# Shaping a minibinder against a xylose isomerase-like TIM barrel

A tryptophan on a loop marks one end of this site, which continues along a strand and its neighboring helices. The target is a bacterial xylose isomerase-like TIM barrel domain-containing protein.

Target sequence: MVPGLTLTLDYTHFTYQGLPDDAIEPLLAHASHFHARAACRGKLQAPLKQNTIDYRRVLRAMKGANYSGFVVLEYVWVDWMGCNEVDNLSETILLRDLLCSSARDA

Starting 71-residue minibinder: QRVEVYTVRDSNGRLYLIVVEEDDDGRLRVRMFNVDGDDDDDDDPLKWTPYATRVGGRLTLYLAFKFPKNQ

Modelled complex:
Amino acid sequence: MVPGLTLTLDYTHFTYQGLPDDAIEPLLAHASHFHARAACRGKLQAPLKQNTIDYRRVLRAMKGANYSGFVVLEYVWVDWMGCNEVDNLSETILLRDLLCSSARDA
Amino acid sequence: QRVEVYTVRDSNGRLYLIVVEEDDDGRLRVRMFNVDGDDDDDDDPLKWTPYATRVGGRLTLYLAFKFPKNQ
Repeated sequence: MVPGLTLTLDYTHFTYQGLPDDAIEPLLAHASHFHARAACRGKLQAPLKQNTIDYRRVLRAMKGANYSGFVVLEYVWVDWMGCNEVDNLSETILLRDLLCSSARDA
Repeated sequence: QRVEVYTVRDSNGRLYLIVVEEDDDGRLRVRMFNVDGDDDDDDDPLKWTPYATRVGGRLTLYLAFKFPKNQ
């Protein structure tokens, strides 16, 4: 193993394809950066109400894996993959609130 | 120097201003303010840092925190 080599992990690319959170979760042990946004099958960026990623579970898994990296909320505006269908600023704030609530529960 | 201001609502309906300042070098500084003047983020377990980039004229807002250590 190469010391210092780590991943930037973004669940949404797997979620888009229909993979469940528990199939993605083991990658957290190898991540130093995490990108968060709401997603579901077929939508790389989705309104929070349609989100299927269990961020409460994600934060608990981070704690259990001794994750010490950054978590970045990243809603982009691009025409491919439907990343132009949400109000990115509003959704970023809503996700921030969900993560804050989730961190209190974790 | 250029300044842009956006408004957003949080999950409780509280209104925030997002102020994006661009300096002469093109660097962006982002600040966020609760419009009502209440500051209850003292209880927030996560220390959020806002920042932004601009690509092709489009602004992307980021909010980031470093995951807390197990202590």

All structures and outcomes here are computed predictions, with no binding measured. Substitutions are always in the binder, and each variant is compared with the template, the best design so far.

## Q1G, Y16L, L28F

Q: How does the starting design respond to Q1G, Y16L and L28F?

A: The set is predicted to be advantageous and becomes the template. On binder strand 2, Tyr16 only grazes target Arg96, whereas leucine packs against target Ile93, plausibly a better hydrophobic match. Positions 1 and 28 make no lasting contact.

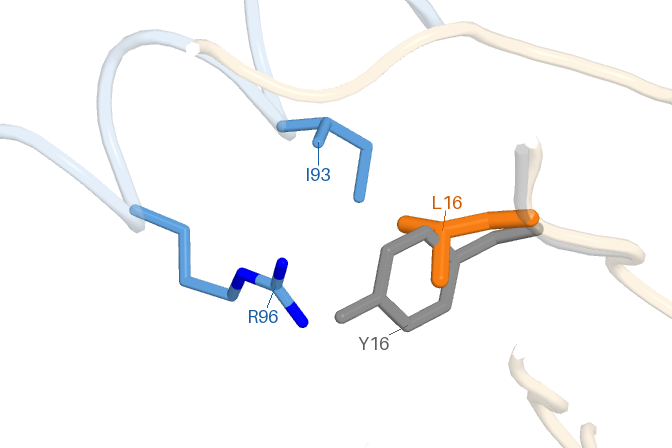
Y16L beside target Ile93 and Arg96, with old side chains gray, new ones orange and target residues blue. Each close-up shows one of several predicted models, with close polar atoms joined by dashes; the description keeps to bonds found in a majority of the models.

## L46E, L63V, N70D

Q: What follows from L46E, L63V and N70D?

A: They are predicted to be severely damaging. Glutamate at loop position 46 abandons target Leu99, Cys100 and Ala103, a nonpolar patch ill suited to charge. Binder Asp70 loses a hydrogen bond to target Asn66, while Val63 retains leucine's partners.

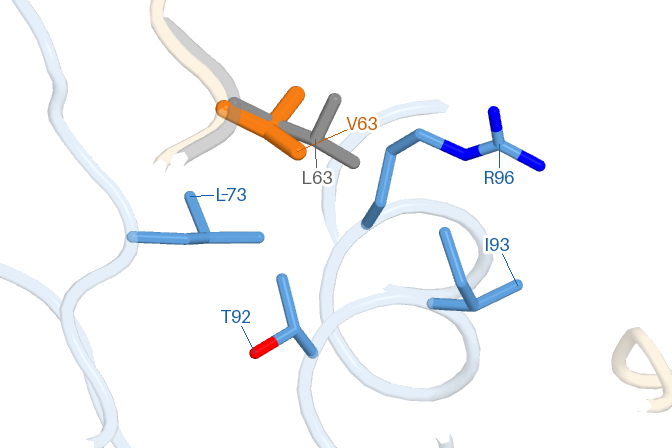
L63V with target Leu73, Thr92, Ile93 and Arg96.

## S11K, K69V, N70Q

Q: What do the loop substitutions S11K, K69V and N70Q do?

A: The prediction is that they are damaging. Binder Lys11 keeps the backbone hydrogen bond to target Asp97 but loses serine's side-chain bond, which may explain the cost. Binder Gln70 drops the bond to target Asn66, and position 69 stays marginal.

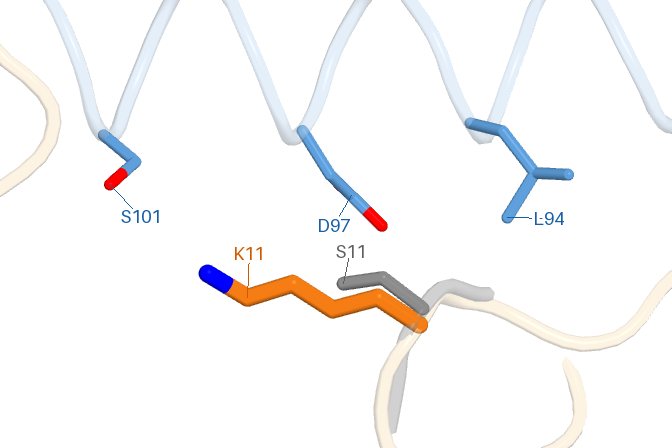
S11K with target Leu94, Asp97 and Ser101.

## L16Y, F28I, R58Q, F67Y

Q: How do L16Y, F28I, R58Q and F67Y fare?

A: This variant is predicted to be damaging. Restoring binder Tyr16 gives up packing on target Ile93. Tyrosine at loop position 67 trades target Lys63 for Ser68, and the nearby bond to target Asn66 disappears. Binder Gln58 still meets target Trp77.

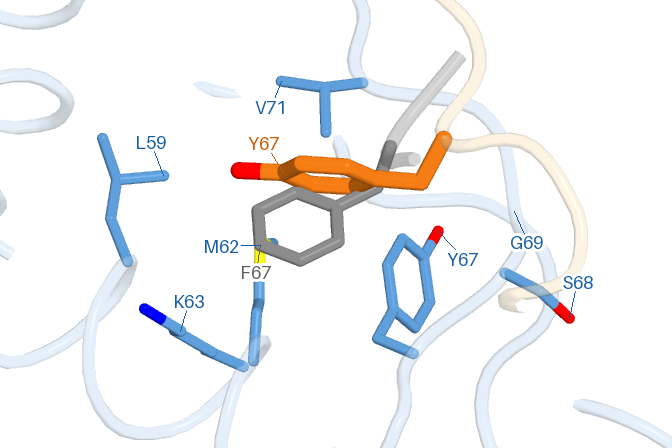
F67Y near target Met62, Lys63, Tyr67 and Ser68.

## D40A, D44L, W48F, V55T

Q: What comes of D40A, D44L, W48F and V55T?

A: Predicted to be advantageous, they form the next template. In the binder's loop, Asp44 hardly reaches the target, but leucine packs on target Arg96 and Cys100, probably suiting their nonpolar atoms. Binder Phe48 keeps tryptophan's contacts with target Leu73, Arg96 and Cys100, losing Leu99. Positions 40 and 55 show no steady contact.

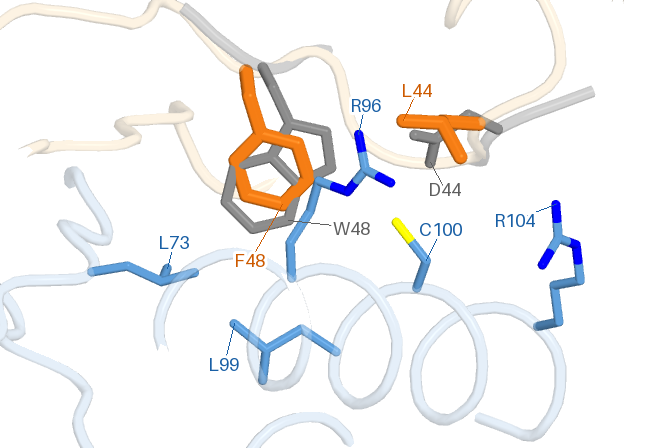
W48F and D44L with target Leu73, Arg96, Leu99, Cys100 and Arg104.

## L16I, D41T, T60N

Q: What is the effect of L16I, D41T and T60N?

A: The trio is predicted to be advantageous and is carried forward. On binder strand 5, Thr60 merely brushes the target, while asparagine's amide hydrogen-bonds to the backbone of target Trp77. That bond may be the gain, since binder Ile16 touches target Ile93 only lightly and Thr41 makes no steady contact.

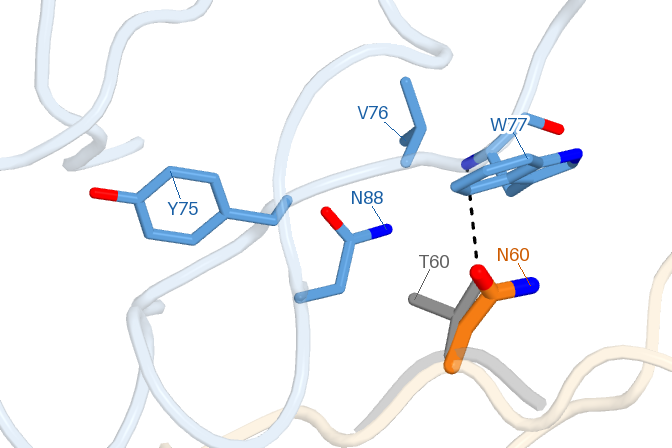
T60N with target Tyr75, Val76, Trp77 and Asn88.

## P45F, R58E, L63F

Q: Where do P45F, R58E and L63F lead?

A: Heavy damage is predicted. Binder Phe63 adds target Ile93 to leucine's partners, but its ring may crowd the space between the target's strand and helix. Binder Phe45 loses proline's contact with target Cys100, while Glu58 still packs on target Trp77.

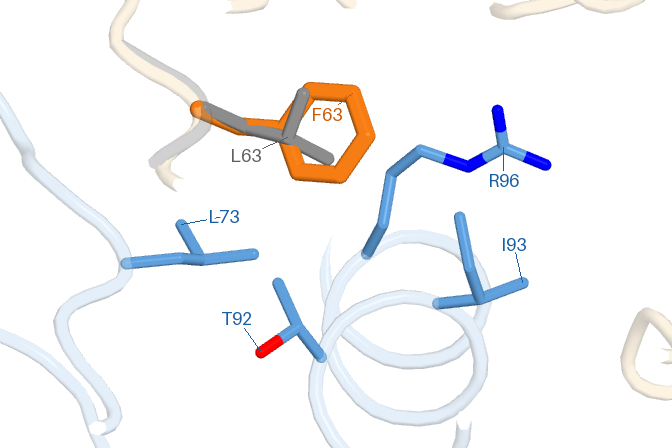
L63F with target Leu73, Thr92, Ile93 and Arg96.

## P45D, N60A, K66S

Q: How does the template take P45D, N60A and K66S?

A: These are predicted to be damaging. Binder Asp45 forms a salt bridge with target Arg104 but surrenders packing on Cys100 and Ala103. Binder Ala60 cannot bond to target Trp77 as asparagine does, and Ser66 stays against target Phe70. The salt bridge apparently fails to repay the losses.

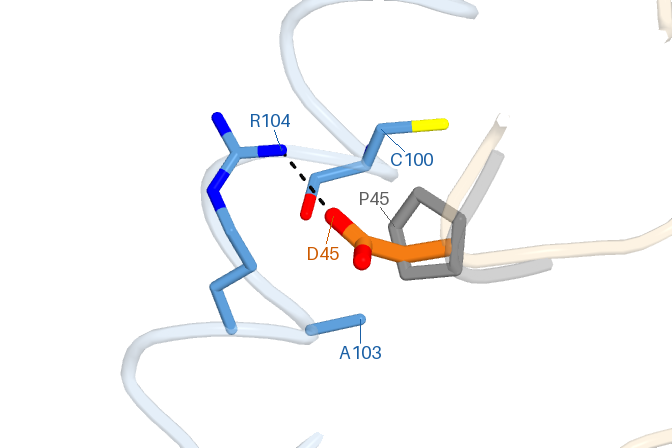
P45D with target Cys100, Ala103 and Arg104.

## G13D, F33L, K69Q

Q: What happens with G13D, F33L and K69Q?

A: They are predicted to be tolerated, leaving the template in place. Binder Gln69 improves on lysine's faint touch, packing on target Ser68 and bonding to the backbone of target Tyr67, without evident net benefit. Strand positions 13 and 33 lack steady contacts.

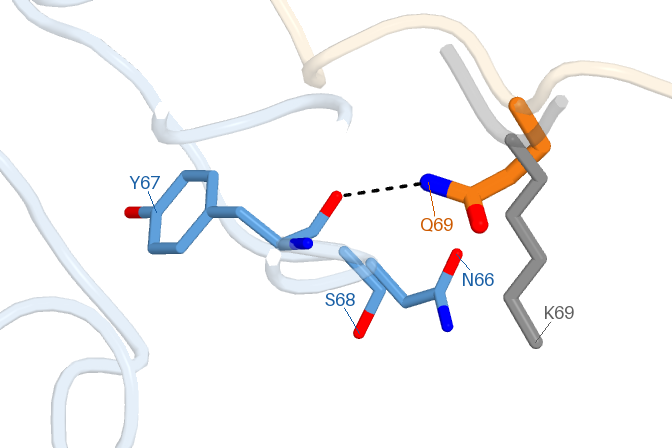
K69Q with target Asn66, Tyr67 and Ser68.

## V8W, D43E, A64F

Q: What results from V8W, D43E and A64F?

A: The combination is predicted to be very damaging. On binder strand 1, Trp8 meets target Leu89, Ser90 and Ile93, just as valine does. Binder Phe64 packs on target Phe70 and Val72, where alanine scarcely touches. The added bulk may strain the fit, as binder Ala40 loses the backbone bond it makes to target Arg96 in the template.

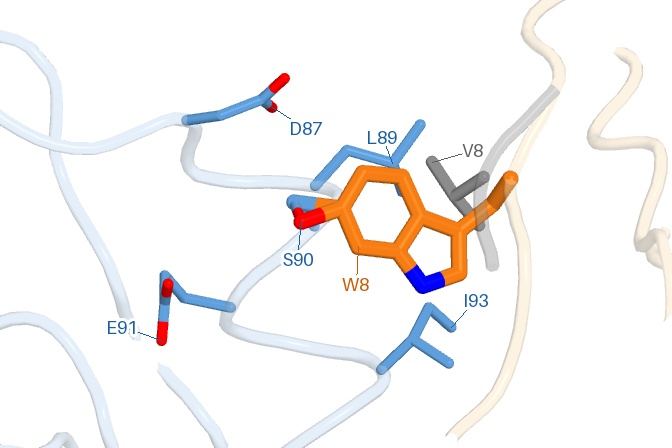
V8W near target Leu89, Ser90 and Ile93.

## Y51V, L61R, L63V

Q: How do the strand substitutions Y51V, L61R and L63V perform?

A: Prediction finds them strongly damaging. Binder Arg61 leaves target Leu89 and Thr92, and the shorter Val63 holds target Leu73 but loses Thr92 and Arg96. Strand 5 thus sheds its hydrophobic packing on the helix, a likelier cause than binder position 51 losing slight contact with target Val72.

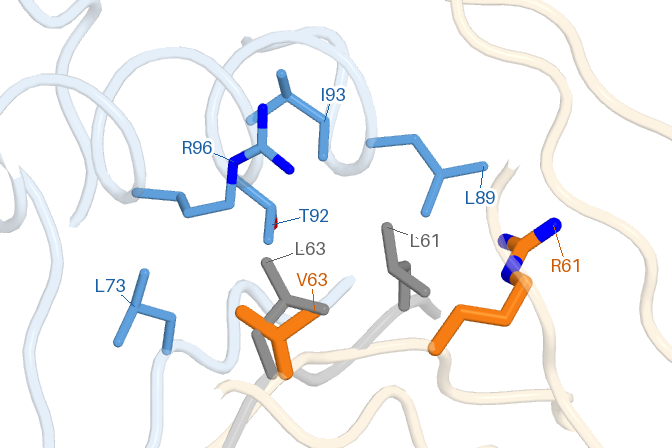
L63V and L61R with target Leu73, Leu89, Thr92, Ile93 and Arg96.

## A40P, P45A, F48L

Q: What do A40P, P45A and F48L do in the binder's loop?

A: Their predicted effect is damaging. Binder Leu48 retains target Arg96 but loses Leu73 and Cys100, perhaps lacking the ring's reach. Binder Ala45 only skims proline's former partners, and Pro40, which has no backbone NH, loses the bond to target Arg96.

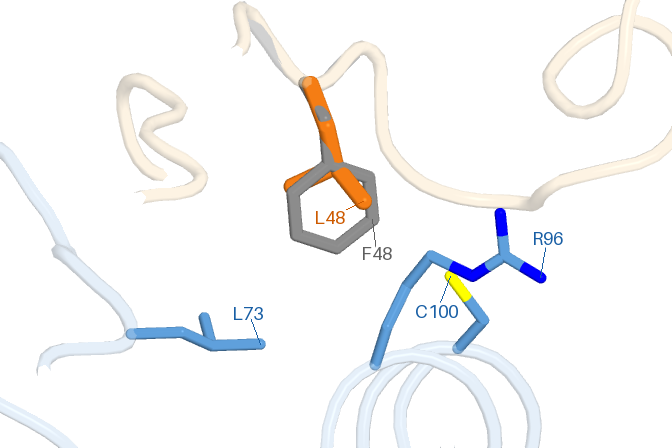
F48L with target Leu73, Arg96 and Cys100.

## L44K, R58D, N60L, L63N

Q: What is expected of L44K, R58D, N60L and L63N?

A: The variant is predicted to be deeply damaging. Binder Lys44 replaces packing with a positive charge near target Arg96, presumably repelling it, and polar Asn63 loses that arginine too. Binder Asp58 and Leu60 give up, respectively, the packing and the hydrogen bond on target Trp77.

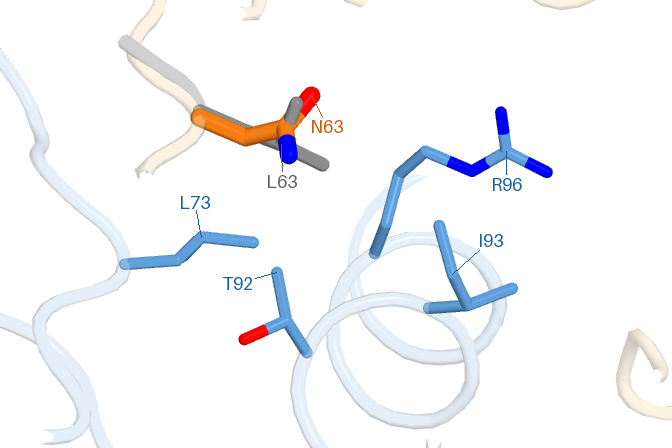
L63N with target Leu73, Thr92, Ile93 and Arg96.

## P45A, L46V, R58Y, L59R

Q: How do P45A, L46V, R58Y and L59R turn out?

A: They prove highly damaging in the prediction. Binder Ala45 keeps only target Ala103, and Val46 just grazes target Cys100, suggesting that smaller side chains underfill this patch. Binder Tyr58 still lies on target Trp77, while Arg59 loses a faint contact with target Leu89.

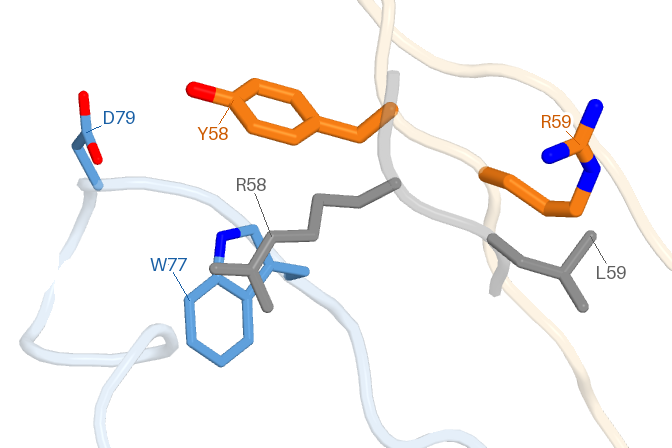
R58Y and L59R with target Trp77 and Asp79, the old binder laid onto the new pose.

## V8H, S11K, A64I

Q: What follows from V8H, S11K and A64I?

A: A large damaging effect is predicted. Binder His8 gains a hydrogen bond to target Ser90 but loses Ile93, and Lys11 again forfeits the side-chain bond to target Asp97. Binder Ile64 packs on target Phe70 and Val72, though both enlargements at this position accompany steep declines.

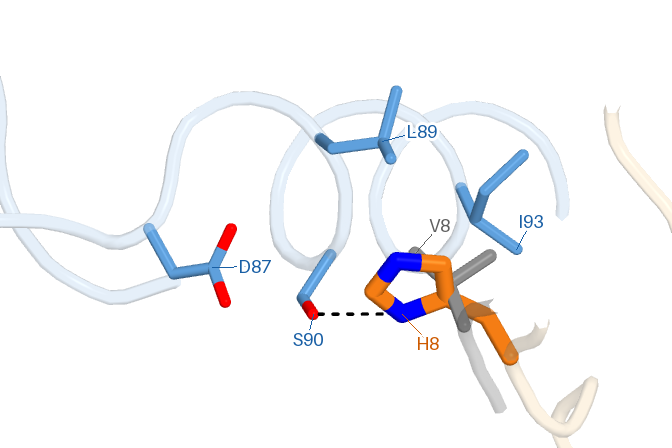
V8H with target Asp87, Leu89, Ser90 and Ile93.

## R58Q, L61Y, F67K

Q: How does the design respond to R58Q, L61Y and F67K?

A: The set is predicted to be damaging. Binder Lys67 keeps its backbone bond to target Gly69 but loses packing on Lys63, and binder Gln58 slips to the fringe of target Trp77. Binder Tyr61 retains leucine's partners, so thinner packing at the strand's ends may be responsible.

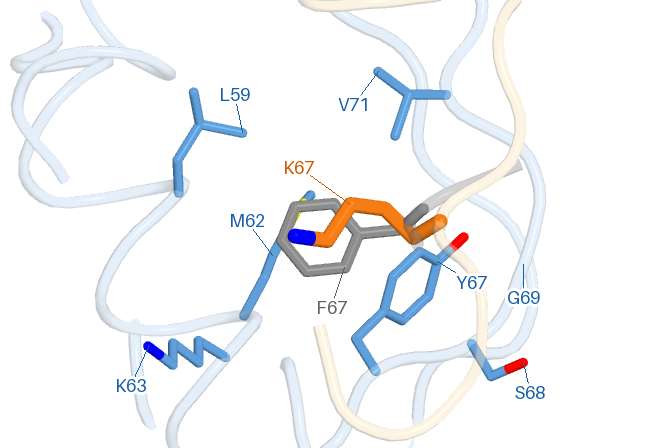
F67K near target Met62, Lys63, Tyr67 and Gly69.

## What this target wants

The best design is the template established by L16I, D41T and T60N. Its modelled interface is confident, and it is predicted to be far better than the start.

Final sequence: GRVEVYTVRDSNGRLILIVVEEDDDGRFRVRMFNVDGDDATDDLPLKFTPYATRTGGRLNLYLAFKFPKNQ

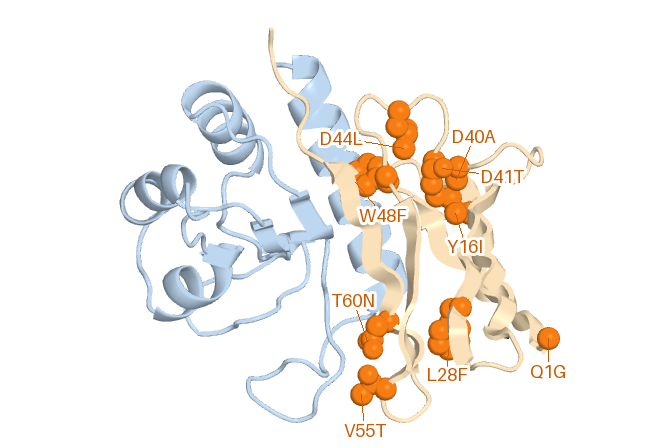
The final complex, with the target pale blue, the binder pale orange and side chains that differ from the start as orange spheres.

Because substitutions come in groups, individual preferences are inferences. The predictions favor an edge strand in which binder Leu63, Phe65 and Phe67 make backbone bonds to target Leu73, Val71 and Gly69. Moderate aliphatic side chains at binder positions 8, 61 and 63 suit target Leu89, Thr92 and Ile93.

Along the target helix from Arg96 to Arg104, they favor a nonpolar binder loop with Leu44, Pro45, Leu46 and an aromatic ring at 48. Binder Ser11 and Asn60 supply compact hydrogen bonds to target Asp97 and the Trp77 backbone, and binder Arg58 packs on that tryptophan.

The predictions argue against charges at binder positions 44 to 46 and 61, bulk at 8 and 64, smaller side chains in the nonpolar loop, and replacing Leu63.